# A helical minibinder on a Rieske domain-containing protein

The surface covered by this binder is a patch of short strands and connecting loops, where small polar residues mix with hydrophobic and acidic side chains. It belongs to a Rieske domain-containing protein from Flavobacteriaceae, and the 65-residue minibinder lays two helices against it.

Target sequence: MKKILLGILILILAGSCKKDDAIQAGCVSVLLPNYSFDTGNAINLNLPQYSGLQFSGNSLYVSGYSVMGFYLYNSGGSFVAFEASDPAHAPSSCSRMTLSGIELTCQCDDGNKYELLTGQQTAGATGHCLKAYRVEQNGSIIRVYN

Starting binder: SLEQVLQVMKNIRDHIAGLEEIQQEVLAGPDSEEARESLEVLDEAIKAAQRKYLEAFQVKQALEQ

In silico complex, binder last:
Amino acid sequence: MKKILLGILILILAGSCKKDDAIQAGCVSVLLPNYSFDTGNAINLNLPQYSGLQFSGNSLYVSGYSVMGFYLYNSGGSFVAFEASDPAHAPSSCSRMTLSGIELTCQCDDGNKYELLTGQQTAGATGHCLKAYRVEQNGSIIRVYN
Amino acid sequence: SLEQVLQVMKNIRDHIAGLEEIQQEVLAGPDSEEARESLEVLDEAIKAAQRKYLEAFQVKQALEQ
């Protein structure tokens, strides 16, 4: 009984991983292509270009993956990754969103804005959310994949 | 009310953005003991604001049910 109770406590602590929660994930957009990719070991917090990501609230645009790259954001000791292409329409020359603070803004003059904490739309047409990618951290390596 | 929660969430987003601007200014400057101490204070303040934002988001979801 006592050892089972200790095992249950350990499982509860291990099961409190929130990296795959709906809050972190945002949503899947049917308007964007679903490309497979895996950053592997490329995003390493020990490298100067990524070391700022260890600070809460810091973010980085990462190109070369997904539809138009993704934004990686430190959400208080864990990371979220969101597609840079506006999920409200097909990818285009204006649809790669720009970041100010925690808010992404579409460049297509459509008023669409989203925030990096939950992926929810904060302005423009309602009902959309950012396309989220899976994030795993192992030590200094942040692996983002789809 | 839903309107009140949405305003709280916007206020928190603006607060986080302000703290992140200060964080970026400190990171762009010289690495010093004062800079390191400032980054620790900023990290805690940003984490606290992020937690309050997620709490407000959960209230928003409950009101929308």

All structures here are computed, and every effect on binding is a judgment drawn from a modelled interface, not a measurement. Each variant is built on and compared with the reference, meaning the best design so far. Substitutions are always in the binder.

## Helix 2 at the two ends of the patch

L39F is predicted to destabilize the complex severely. The binder's L39 rests against target F55, and with phenylalanine in its place no reliable binding arrangement emerges. Although two aromatic rings can pair well, this position may lack room for a ring.

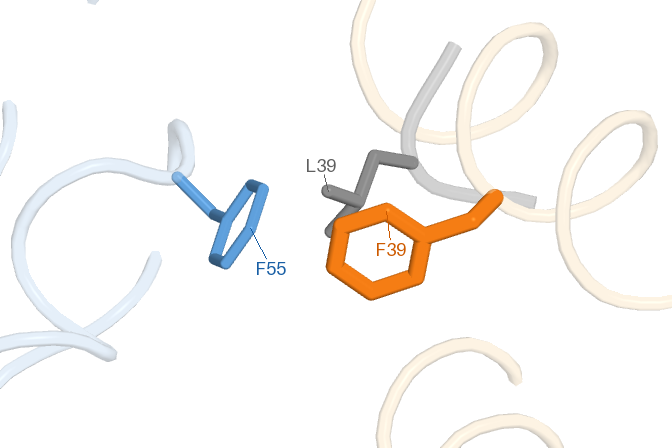
L39F beside target F55, with the old side chain in gray, the new one in orange and target residues in blue. Each close-up shows one of several predicted models, with close polar atoms joined by dashes; only those that persist from model to model count as bonds in the text.

F57W is expected to reduce affinity sharply. At the other end of the patch, binder F57 lies against target T118 and Q120. The tryptophan variant cannot be placed with confidence, perhaps because its larger ring fits poorly on these loop residues.

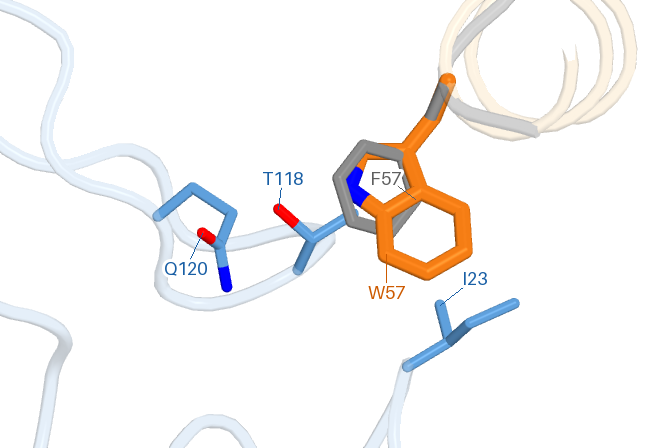
F57W, overlaid on the reference pose, with target I23, T118 and Q120.

For Y53H, the prediction is a much less stable complex. Binder Y53 hydrogen-bonds to target E115 and lays its ring against E115 and L117. Histidine is shorter and offers less nonpolar surface, so it plausibly fills neither role well, though the variant's placement is too uncertain to tell.

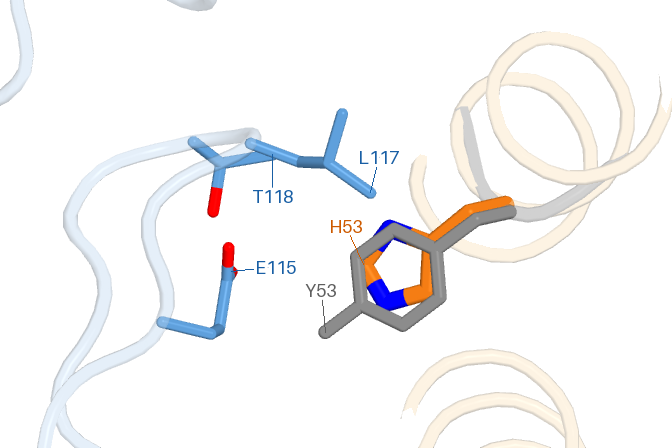
Y53H, overlaid on the reference pose, with target E115, L117 and T118.

L39N is expected to reduce affinity. Asparagine keeps no consistent contact with the target, whereas leucine touches target F55. Together with L39F, this suggests that the position needs both nonpolar character and a suitable shape.

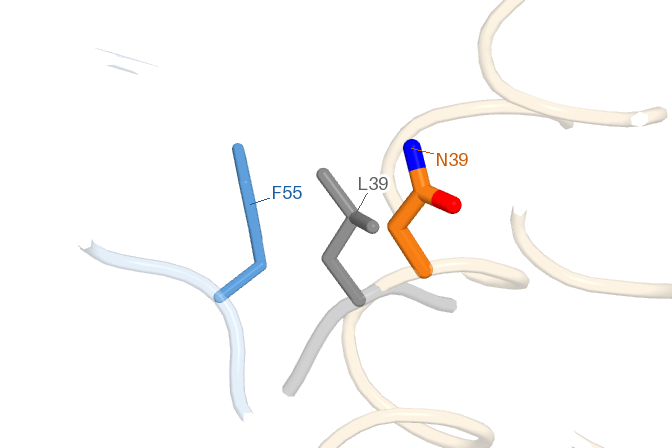
L39N beside target F55.

## Helix 1 across the strands

Q24Y is predicted to destabilize the complex greatly. Binder Q24 hydrogen-bonds to target N58, an amide meeting an amide. The tyrosine variant has no dependable docking position, and a bulky, rigid ring may simply be a poor replacement for that compact pairing.

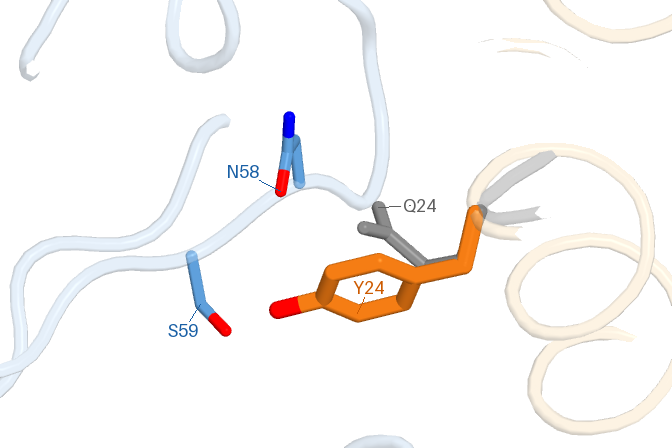
Q24Y, overlaid on the reference pose, with target N58 and S59.

With R13H/I16Q, a large drop in affinity is expected. Binder R13 stretches across target I102, E115 and T122, while I16 grazes target Y73, I102 and L117. The pair shortens one side chain and makes the other polar, but the complex is too poorly defined to separate their effects.

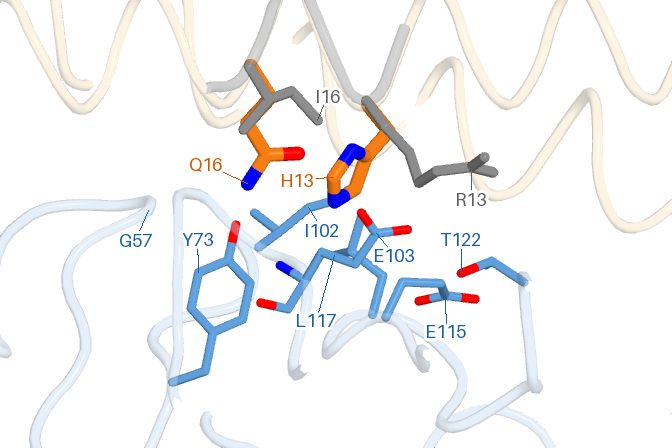
R13H/I16Q, overlaid on the reference pose, with target residues including Y73, I102, E103, E115 and L117.

E20T is predicted to stabilize the complex, and it becomes the reference. Glutamate lies against target G57 and hydrogen-bonds to target Y73, whereas threonine only brushes G57. Elsewhere, binder R13 gains a salt bridge with target E103. A shorter side chain may let helix 1 settle more favorably, which would outweigh the lost hydrogen bond.

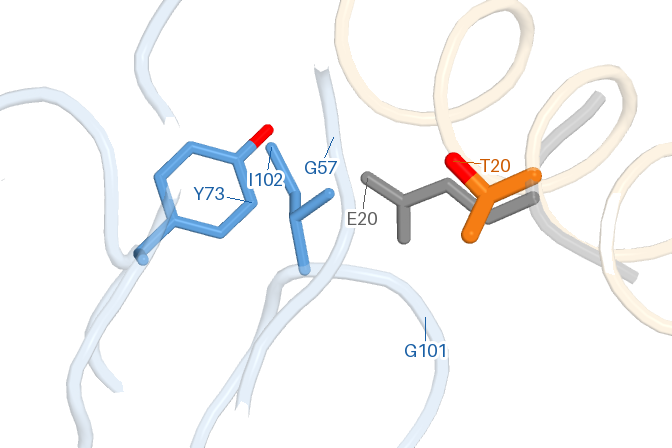
E20T with target G57, Y73, G101 and I102.

## The central loops and their flanks

Q50S/Y53N is expected to reduce affinity heavily. Binder Q50 hydrogen-bonds to target Y73 and the backbone of N74 and G76, and also touches S75 and L117. Serine merely skims S75 and G76. At binder position 53, asparagine retains target L117 but loses E115 and T118.

The binder shifts, bringing its I16 against target L117, while its R13 loses target E103 and T122. Both new side chains seem too short for their former partners, but their shares of the loss are unknown.

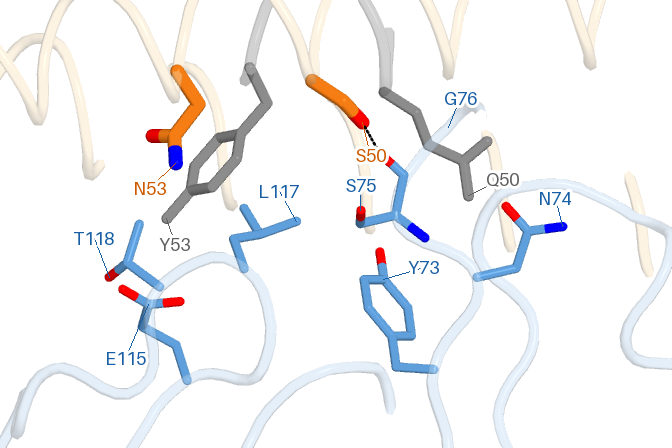
Q50S/Y53N with target Y73, N74, S75, G76, E115, L117 and T118.

Y53N/E64H is predicted to leave the complex far less stable. No trustworthy arrangement is found for it. Binder E64 has only a marginal contact with target Q24, so the loss of the well-connected tyrosine is the likelier cause, though this variant does not isolate it.

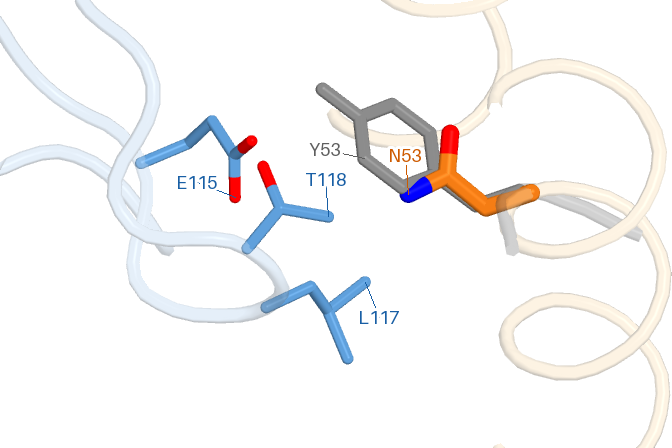
Y53N, overlaid on the reference pose, with target E115, L117 and T118.

Affinity is expected to fall steeply with D43Y/Q50N. Binder D43 hydrogen-bonds to both the side chain and backbone of target S56, whereas tyrosine only leans against it. Binder N50 keeps the bond to target Y73 and the contact with L117, but trades the N74 and G76 backbone bonds for bonding to the S75 backbone. The binder moves, and its I46 meets target G57. Either altered polar network could account for the result.

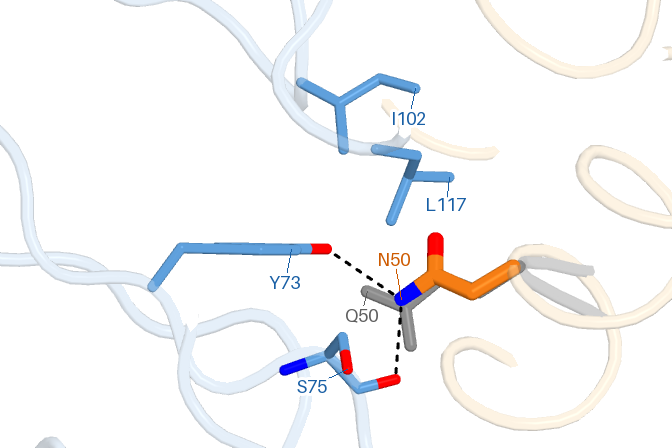
Q50N with target Y73, S75, I102 and L117, the old binder overlaid on the new pose.

R13F is predicted to destabilize the complex. Phenylalanine still touches target I102 and E115 and lies against E103, but the E103 salt bridge and the T122 contact are gone. Arginine probably suits this acidic corner because it combines a long nonpolar stem with a positive tip.

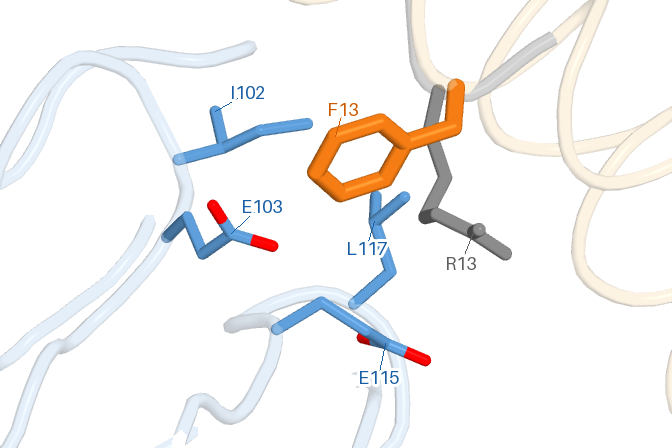
R13F with target I102, E103, E115 and L117, the old binder overlaid on the new pose.

A much weaker affinity is expected for L39I/L54D. Isoleucine changes the branching of the side chain facing target F55. Aspartate puts a charge where binder L54 lightly touches target L117 and T118. Either could be disruptive, and the variant docks too uncertainly to distinguish them.

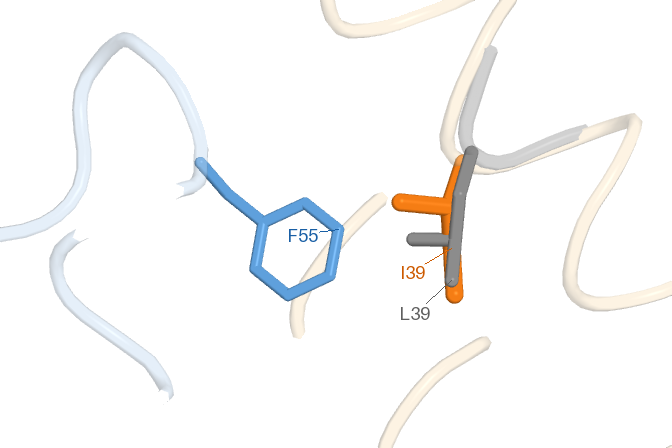
L39I, overlaid on the reference pose, beside target F55.

D43F/Q50G is predicted to destabilize the complex drastically. The binder adopts a different orientation, with its F43 against target G26, C27 and Q120 and its G50 faintly touching target E115 and T118. Neither new residue has a hydrogen-bonding side chain, which may explain why the original hold on the target's loops is lost.

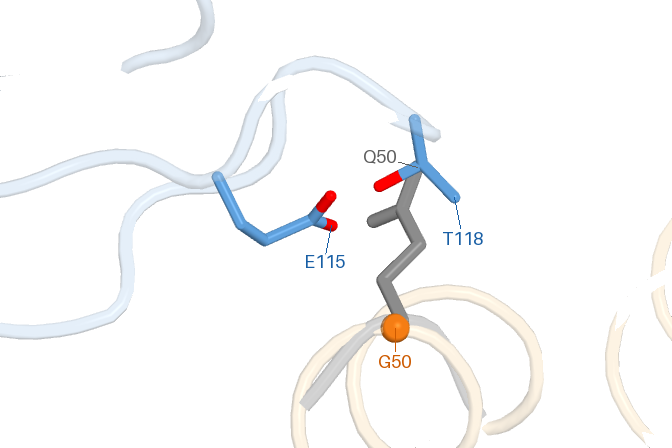
Q50G with target E115 and T118, the old binder overlaid on the new pose.

## The outer faces and the contact faces of the helices

K52A is expected to enhance affinity and is carried into the reference, joining E20T. Neither lysine nor alanine makes a lasting contact with the target, so the contacts do not explain the gain. Alanine's strong preference for helices is one possible contribution.

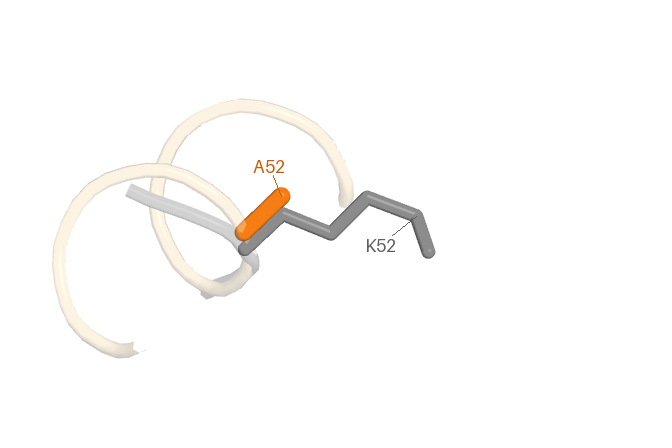
K52A, with no target residue close enough to be drawn.

I16W/D43N is predicted to destabilize the complex strongly. Binder I16 touches target I102, and tryptophan extends this to L117 and Y73, hydrogen-bonding to the latter. Binder N43 preserves the bonds to target S56, and binder L54 gains contact with target L117. The added contacts offer no explanation for the loss, although a large ring could strain the fit.

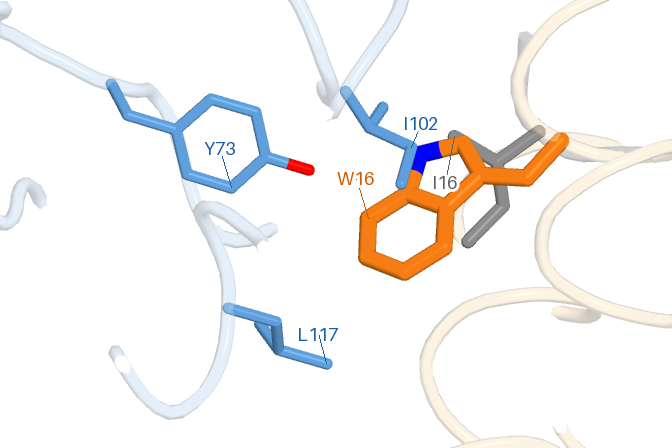
I16W with target Y73, I102 and L117.

D14K/Q24N is predicted to stabilize the complex, and both substitutions enter the reference. Binder position 14 has no persistent target contact before or after its charge reversal. Binder N24 keeps the hydrogen bond to target N58 with a shorter side chain, and binder A17 now meets target G101. Helix 1 may be seated more snugly, but neither substitution can be credited alone.

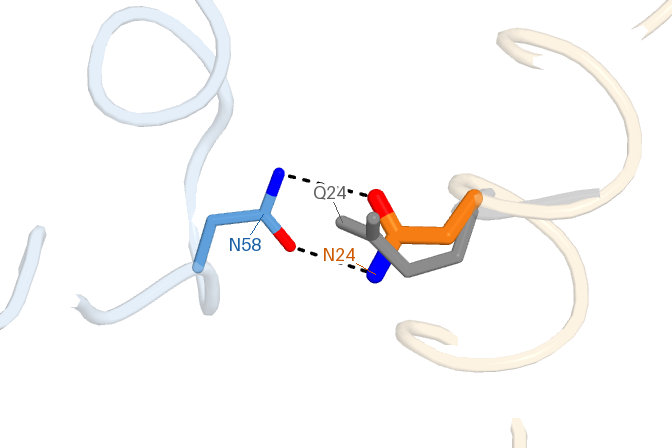
Q24N beside target N58, the old binder overlaid on the new pose.

D43N alone is expected to leave affinity essentially unchanged, so the reference keeps aspartate. Asparagine makes the same bonds to target S56, and binder Q23 gains a hydrogen bond to target N58. The negative charge thus appears dispensable. This also points to tryptophan as the problem in I16W/D43N, although the reference has changed since that comparison.

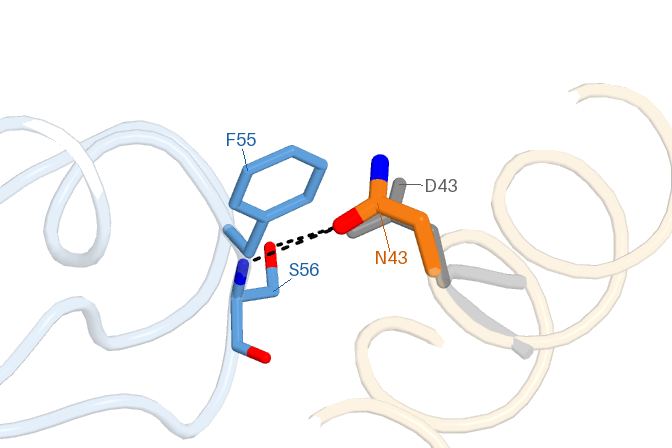
D43N with target F55 and S56.

Y53R is predicted to destabilize the complex by a wide margin. Arginine still touches target E115 and L117 and replaces tyrosine's hydrogen bond with a salt bridge to E115. The binder shifts, however, and its L54 comes against target L117. As with histidine and asparagine, the inference is that polar chemistry cannot replace the shape and reach of the tyrosine ring.

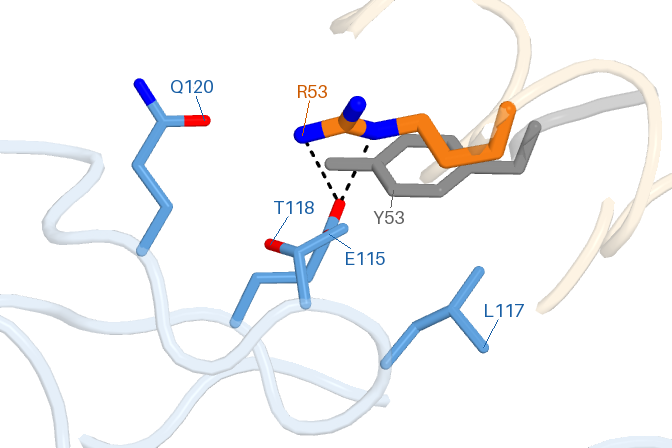
Y53R with target E115, L117, T118 and Q120.

T20Q is expected to reduce affinity, and threonine stays. In this reference, binder T20 touches target N58. Glutamine instead lies against target G57 and hydrogen-bonds to its backbone, while binder A17 loses target G101. Since glutamate and glutamine both fare worse than threonine, length seems a more likely obstacle than charge.

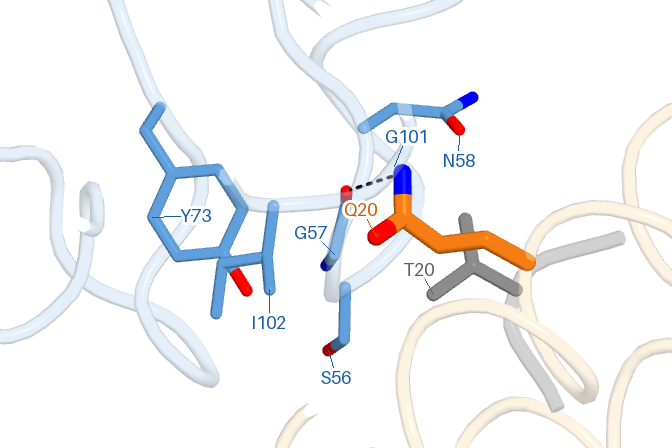
T20Q with target S56, G57, N58, Y73, G101 and I102.

## The interface as a whole

The best design carries D14K/E20T/Q24N/K52A. Its interface is modelled with confidence, and it is predicted to form a much more stable complex than the starting binder.

Final binder: SLEQVLQVMKNIRKHIAGLTEIQNEVLAGPDSEEARESLEVLDEAIKAAQRAYLEAFQVKQALEQ

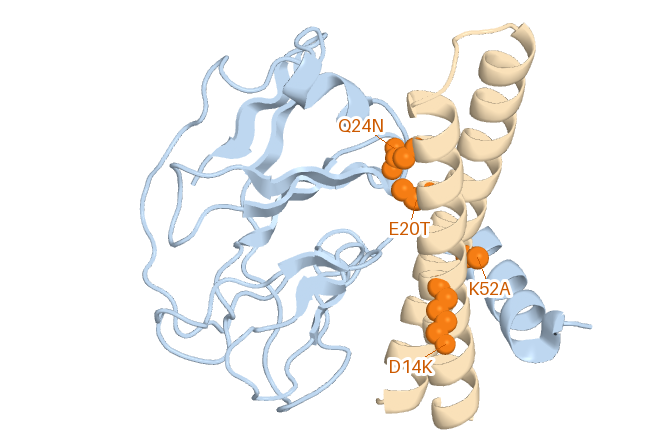
The final complex, with the target in pale blue, the binder in pale orange and the side chains that differ from the start as orange spheres.

On helix 1, the predictions favor arginine at binder position 13, reaching target E103, and a modest nonpolar residue at 16, against target I102. They favor a short side chain at 20 and an amide at 24 for target N58. Alanine at 52 is preferred without any direct contact, while lysine at 14 is supported only alongside N24.

On helix 2, they favor tyrosine at 53 for target E115 and L117, phenylalanine at 57 for target T118 and Q120, and aspartate or asparagine at 43 for target S56. Glutamine at 50 bonds to target Y73 and the neighboring backbone and seems worth keeping, though it is only ever replaced alongside another residue. Leucine remains preferred at 39, even though binder Q23 and L27 supply the contacts with target F55 in the final model.

The predictions disfavor new or larger aromatic rings at the contact positions tried, long side chains at 20, and shortening or removing the polar side chain at 50. An extra hydrogen bond or salt bridge is no guarantee of better predicted binding, and this surface appears to reward side chains that let both helices sit comfortably together.